# Design review: a minibinder for probable cyclic pyranopterin monophosphate synthase

The binder covered one face of a helix on probable cyclic pyranopterin monophosphate synthase, along with an adjoining loop and a strand edge. Small side chains, mostly nonpolar, lay along that helix among longer polar and charged ones.

Target sequence: MSEDLTHTDEEGNVQMVDVGDKPDTARRAVARGEIQLQPSTIQSVRDDDIGKGNVLATARVGAVQAVKHTWETIPMCHQIPITNVETDFDLREDRITLEVAVETTGKTGCEMEALEGVTSGLNVIWDMVKAAEKDEDGQYPETSIGEVRVVTKRKRSLQ

Starting 63-residue binder: MEKVYVTEEVLAMSKEELKKLAYRYHKEYLGVNNKGIHEAIDVLVDLSDDGNREKILRHIFGV

Predicted starting complex, target first:
Amino acid sequence: MSEDLTHTDEEGNVQMVDVGDKPDTARRAVARGEIQLQPSTIQSVRDDDIGKGNVLATARVGAVQAVKHTWETIPMCHQIPITNVETDFDLREDRITLEVAVETTGKTGCEMEALEGVTSGLNVIWDMVKAAEKDEDGQYPETSIGEVRVVTKRKRSLQ
Amino acid sequence: MEKVYVTEEVLAMSKEELKKLAYRYHKEYLGVNNKGIHEAIDVLVDLSDDGNREKILRHIFGV
Repeated sequence: MSEDLTHTDEEGNVQMVDVGDKPDTARRAVARGEIQLQPSTIQSVRDDDIGKGNVLATARVGAVQAVKHTWETIPMCHQIPITNVETDFDLREDRITLEVAVETTGKTGCEMEALEGVTSGLNVIWDMVKAAEKDEDGQYPETSIGEVRVVTKRKRSLQ
Repeated sequence: MEKVYVTEEVLAMSKEELKKLAYRYHKEYLGVNNKGIHEAIDVLVDLSDDGNREKILRHIFGV
């Protein structure tokens, strides 16, 4: 967004680039993040033994919804035409990682949508497993979401 | 396609009908048409019953 909207001329003046003249491109962004969980909770997710239902199916739908609705939660993001969302979970001994890849065709990138998909998907996991993660004081000493980042961004000419 | 609301008509649909509606909604409104989302929809719709169907469908359709 911002890198496409402004540039500096030879004299150092900032100029706004008219986005309307910019050609549409195919754009893809991948974000990832992880939720740290107790190993026993992860085993319960593997065994489909979480009482609220299937954790990963719920998180996948939640991530897709969040990607599409990012413009409603991030004020500087405009609504963009999402053409694909892929989600990939990896269950490890003490964490679940989520990658979200988003594709769009247009004049702006989609990394914020990918980030929203990751954070929302991981929050769904947390909500689904929170009874298993709480200690006797209602705290979550073993649970955290972290390592949230944009992994790649690409754009490709449509010609 | 417009947003799908979980009405009495939608709640009364068979699981097969719900899956087809959800695939269409995700493809046409959300822009997602792949094996992963179809499998997630299948799992969630198959888990639905009289006690949790509305909650599950509101999650699938985002309302």

Every structure and outcome here reflects a computational prediction of the interface rather than a laboratory measurement. Each mutant was made from the working design, the best one up to that point.

## The target helix and the neighboring strand

L30V shortened a leucine in binder helix 2 that rested against target Val64, Gln65 and Lys68. The substitution was predicted to benefit binding and was kept. Val30 touched only Lys68, and binder Tyr29 gained packing against the same lysine, so valine may have let its neighbor settle closer.

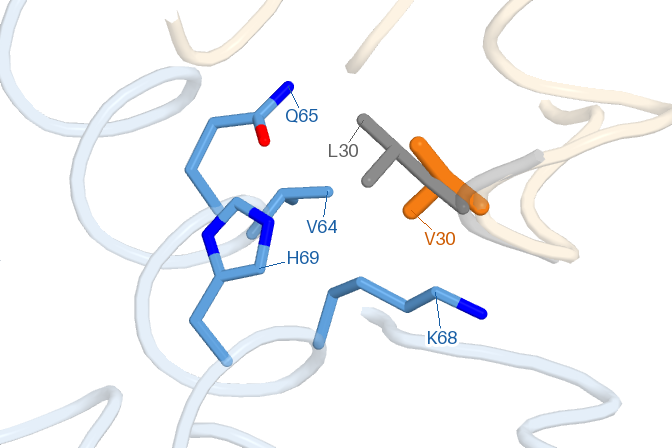
L30V beside target Val64, Gln65, Lys68 and His69, with the old side chain gray, the new one orange and target residues blue. Only one of the repeated predictions is pictured each time, with dashes for its possible hydrogen bonds; the discussion ignores those that don't recur across predictions.

H38Y replaced a histidine in binder helix 3 that had no lasting target contact. The mutant likely ranked below the working design and was dropped. Tyrosine made no steady contact either. A backbone hydrogen bond from binder Gly36 to target Arg60 disappeared, though that need not have been the cause.

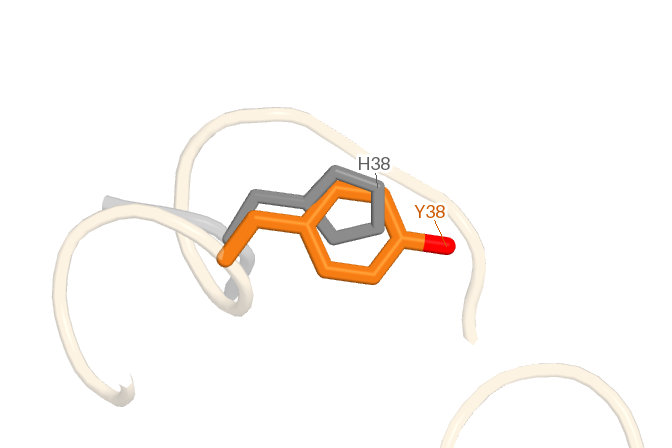
H38Y, with no target residue near enough to draw.

N34H changed a binder loop asparagine that hydrogen-bonded to the backbone of target Val85. When it was modeled, the complex was greatly destabilized, so Asn34 stayed. The binder could no longer be placed reliably. A histidine ring probably could not match the compact amide's fit at the strand edge.

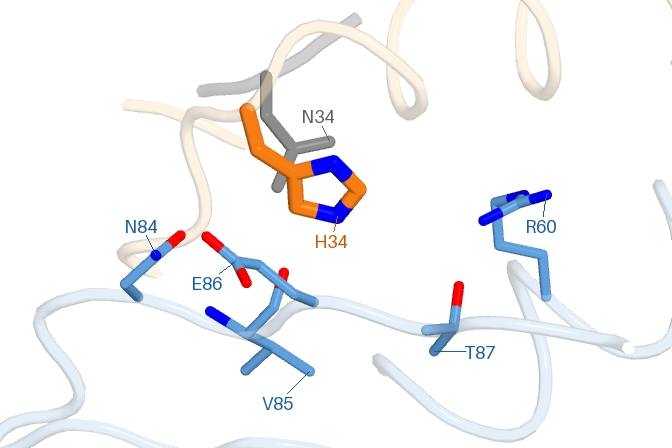
N34H laid onto the earlier design's pose, near target Arg60, Asn84, Val85, Glu86 and Thr87.

G62D added an acid at a binder loop glycine that grazed target Gln65 and His69. For predicted binding it was severely detrimental, and it was discarded. No dependable pose emerged; the loop may have needed glycine's small size or backbone freedom.

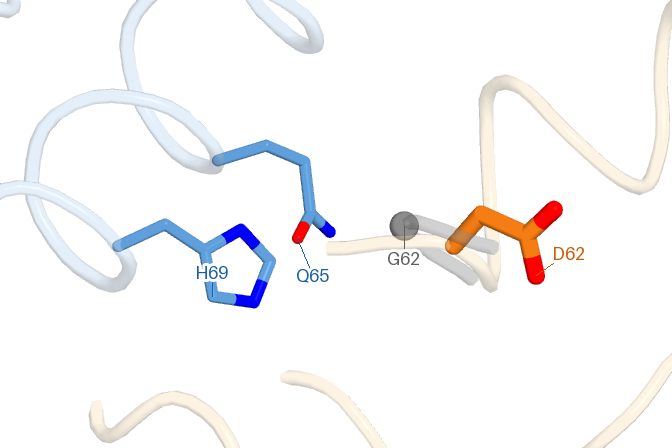
G62D superimposed on the earlier design's pose, beside target Gln65 and His69.

H59F replaced a histidine in binder helix 4 that lay against target Thr58 and Val61 and hydrogen-bonded to the Thr58 backbone. This mutant likely ranked above the working design and took its place. Phe59 kept the packing and extended it to target Gly62. Covering this exposed stretch of helix with a nonpolar ring apparently outweighed losing both the histidine's hydrogen bond and the one from binder Gly36 to target Arg60.

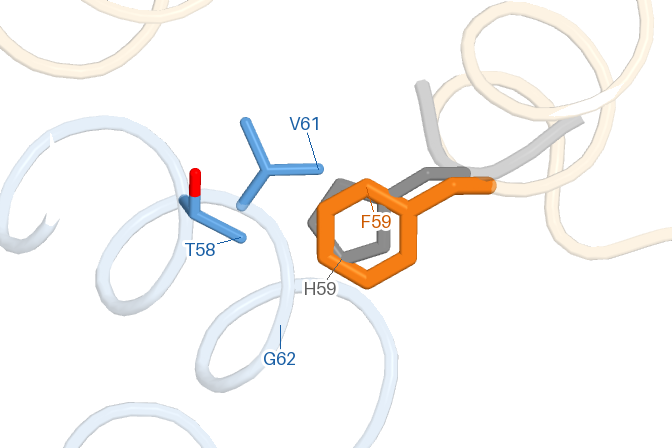
H59F with target Thr58, Val61 and Gly62.

K3M/F61L altered binder loop residue Lys3, which brushed target His69 and Glu72, and helix 4 residue Phe61, which brushed target Gln65. The modeled complex was destabilized, and neither substitution was retained. Neither new side chain held a target contact. Lost attraction between lysine and Glu72 might have contributed, but the effects could not be separated.

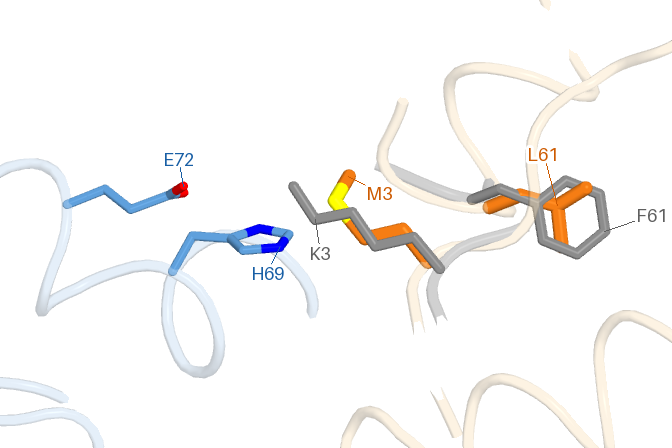
K3M/F61L with target His69 and Glu72.

V30Y enlarged the binder valine that leaned on target Lys68. Its computed effect on binding was neutral, so valine remained. Tyr30 reached target Val64, Gln65 and Lys68, binder Val32 gained contact with Val64, and the binder's Phe59 backbone bonded to Gln65. However, binder Tyr25, His26 and the Ile60 backbone lost their hydrogen bonds to that glutamine, plausibly canceling the gains.

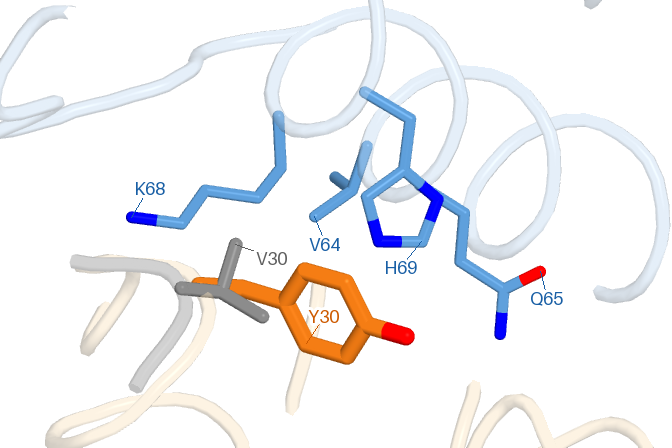
V30Y among target Val64, Gln65, Lys68 and His69.

F59I removed the binder ring covering target Thr58, Val61 and Gly62. The mutant was predicted to rank below the working design and was set aside. Ile59 still met Thr58 and Val61 but missed Gly62, suggesting that a shorter, branched side chain could not span the patch.

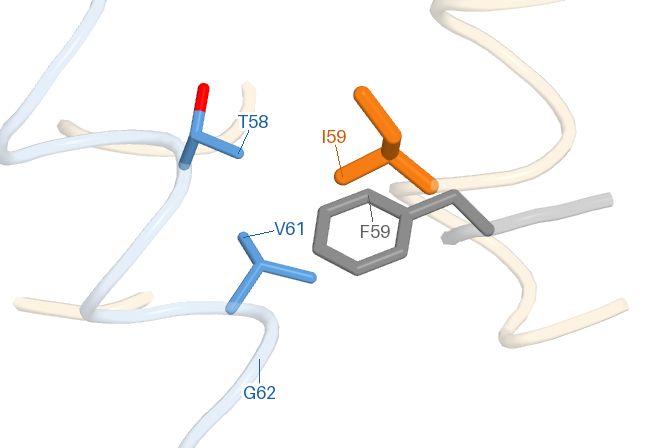
F59I against target Thr58, Val61 and Gly62.

A40E lengthened an alanine in binder helix 3 that sat against target Ala57 and Arg60. In the model the complex was strongly destabilized, and alanine was retained. No trustworthy binding arrangement remained. Although glutamate can pair with arginine, this site probably lacked room for it.

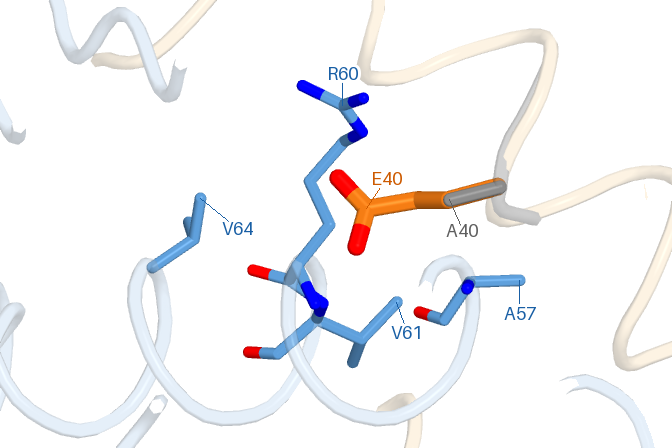
A40E laid onto the earlier design's pose, with target Ala57, Arg60, Val61 and Val64.

V32F put a ring in place of the binder loop valine that touched target Val85. It was predicted to be highly detrimental to binding and was rejected. The binder's placement became uncertain, perhaps because the added bulk pushed the loop off the strand.

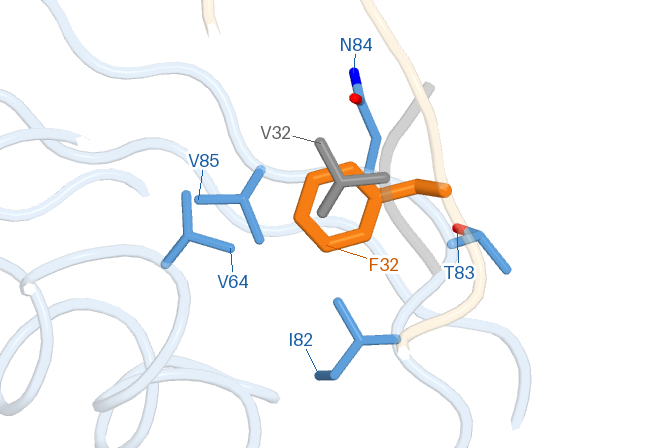
V32F near target Val64, Ile82, Thr83, Asn84 and Val85.

## The target loop and the interface rim

L47E placed a charge in binder helix 3, where leucine had skimmed target Gly53 and Asn54. The mutant likely ranked above the working design and was carried forward. Glu47 hydrogen-bonded to the Asn54 backbone, despite lying near the like-charged target Asp48. A polar side chain seemed to suit this rim better than leucine.

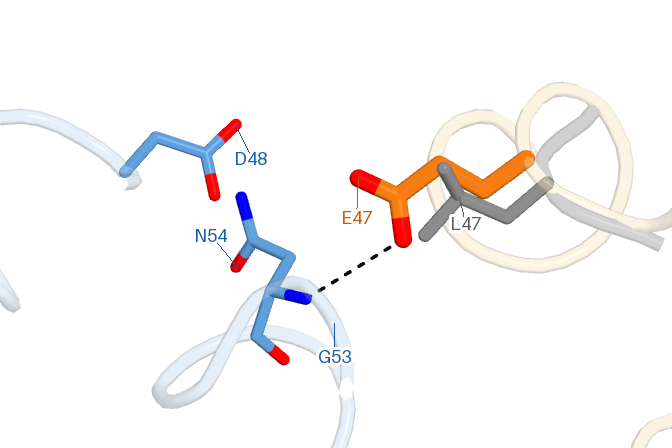
L47E beside target Asp48, Gly53 and Asn54.

V30A/E47L trimmed the binder valine on target Lys68 and removed the glutamate bonded to target Asn54. When the pair was modeled, the complex was sharply destabilized, and both substitutions were dropped. There was no reliable pose to inspect. Earlier designs had tolerated Leu47, which cast suspicion on lost packing at Ala30, but alanine was never tried alone.

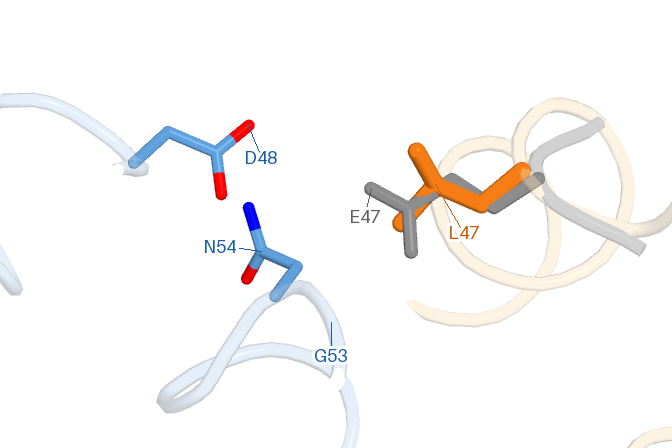
The E47L substitution with target Asp48, Gly53 and Asn54.

K3H/E47D changed binder Lys3, then in glancing contact with target His69, and shortened the glutamate that reached the target's Asn54 backbone. The pair was neutral for predicted binding and was not adopted. His3 had no stable contact, and Asp47 only grazed Asn54. Less repulsion from target Asp48 may have offset the lost hydrogen bond.

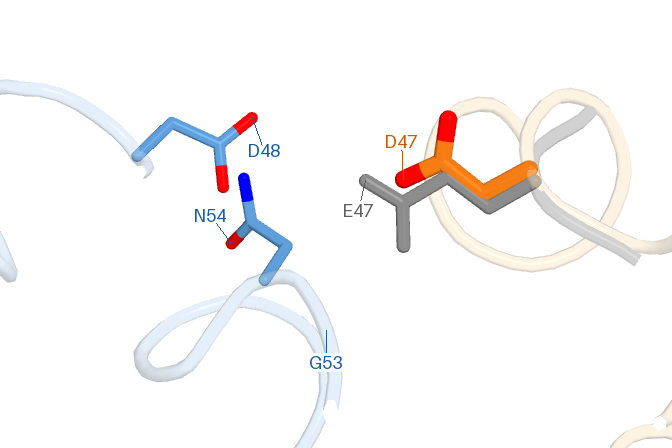
The E47D substitution with target Asp48, Gly53 and Asn54.

## The central helix face and its flanks

A40S/V45I changed two residues of binder helix 3: the alanine against target Ala57 and Arg60, and a valine without steady target contact. The mutant was predicted to outrank the working design and replaced it. Ser40 preserved the packing and added a hydrogen bond to Arg60, while Ile45 stayed out of contact. Hydrogen bonds from binder Asn34 to target Asn84 and from binder Glu47 to target Asn54 were lost. Serine offered the more visible explanation, but neither substitution was isolated.

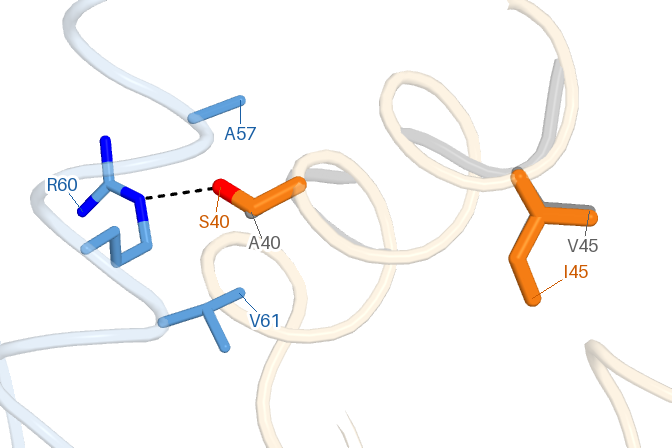
A40S/V45I with target Ala57, Arg60 and Val61.

I41L reshaped a side chain in binder helix 3 that had no persistent target contact. The modeled complex was essentially unaffected, and isoleucine stayed. Leu41 just reached target Val61, presumably too lightly to matter.

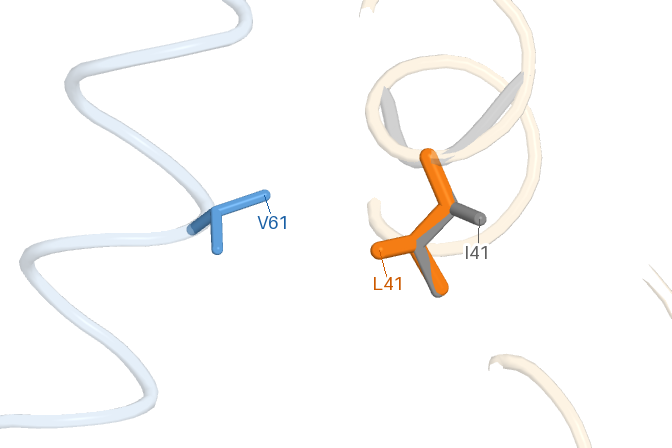
I41L next to target Val61.

S40G removed the binder side chain that nestled against target Ala57 and Arg60 and bonded to the arginine. For computed binding it was very detrimental, so serine remained. The prediction settled on no clear pose. Glycine probably cost both the packing and some helix stability.

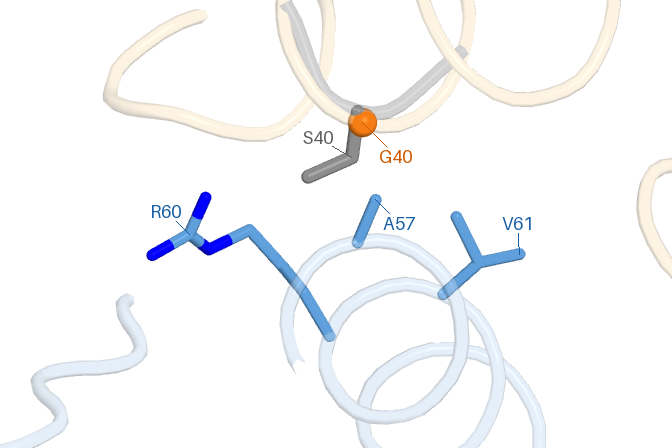
S40G facing target Ala57, Arg60 and Val61.

H26Y replaced a histidine in binder helix 2 that hydrogen-bonded to target Gln65. With it, the binder likely ranked above the working design, and it was kept. Tyr26 also bonded to Gln65 and added packing on target Val64. Its ring and hydroxyl apparently suited these adjacent nonpolar and polar residues.

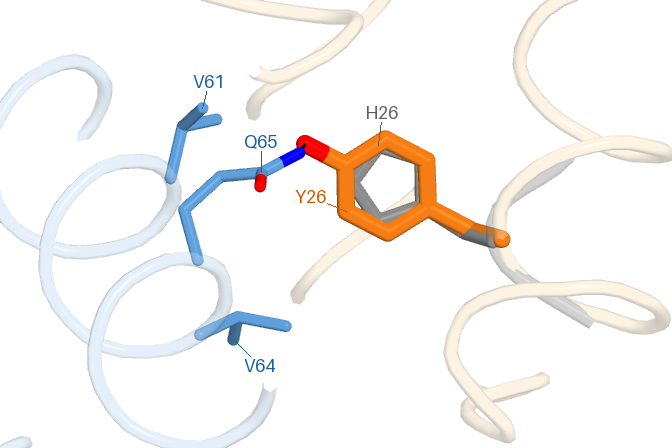
H26Y with target Val61, Val64 and Gln65.

N34D/V43A changed the binder asparagine bonded to the target's Val85 backbone and a helix 3 valine resting on target Asn54 and Ala57. When modeled, the complex was destabilized, and the pair was discarded. Both new residues only brushed their partners, although binder Ile37 gained packing on target Arg60. Aspartate lacks the amide's hydrogen-bond donor and alanine has less reach, so either could have been responsible.

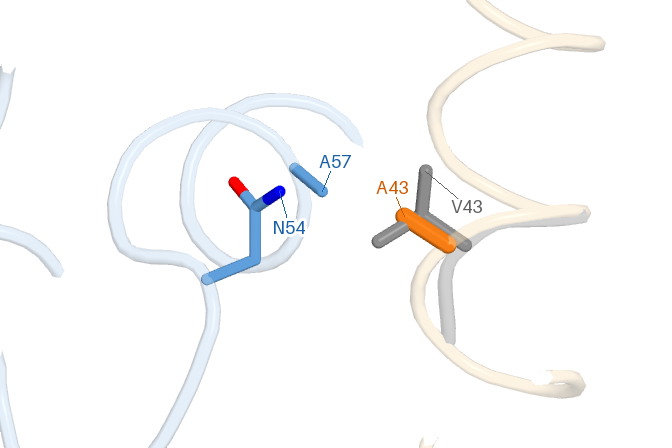
The V43A substitution beside target Asn54 and Ala57.

## The whole interface

The best design carried H26Y/L30V/A40S/V45I/L47E/H59F and ranked far above the start in predicted binding.

Final sequence: MEKVYVTEEVLAMSKEELKKLAYRYYKEYVGVNNKGIHESIDVLIDESDDGNREKILRFIFGV

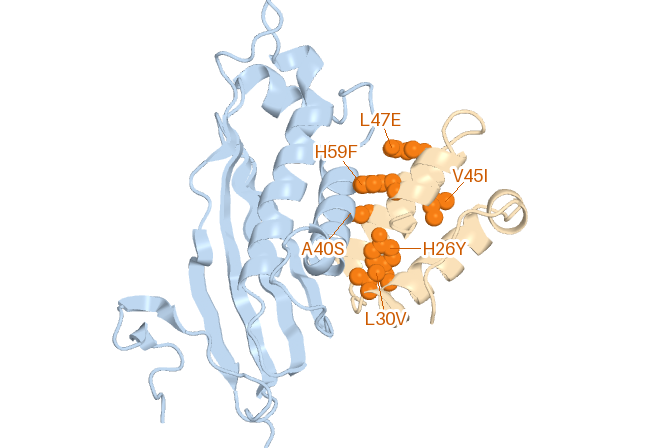
The final complex, with the target pale blue, the binder pale orange and side chains that differ from the start as orange spheres.

The predictions favored a nonpolar center, with binder Ile37, Val43, Leu44 and Phe59 covering the target helix from Ala57 to Val64, and phenylalanine preferred to histidine or isoleucine at position 59. Alongside it, binder Tyr25, Tyr26 and the Ile60 backbone hydrogen-bonded to target Gln65, while binder Tyr29 and Val30 held target Lys68. Tyrosine served about as well at position 30. At the strand, the models favored a compact binder loop, with Gly31 pairing backbones with target Asn84, and Val32 and Asn34 engaging target Val85. Binder position 40 suited a small side chain, alanine or serine, and position 47 an acidic one.

The single substitutions the predictions most strongly disfavored were rings at binder positions 32 and 34, glutamate or glycine at position 40, and aspartate in place of binder Gly62.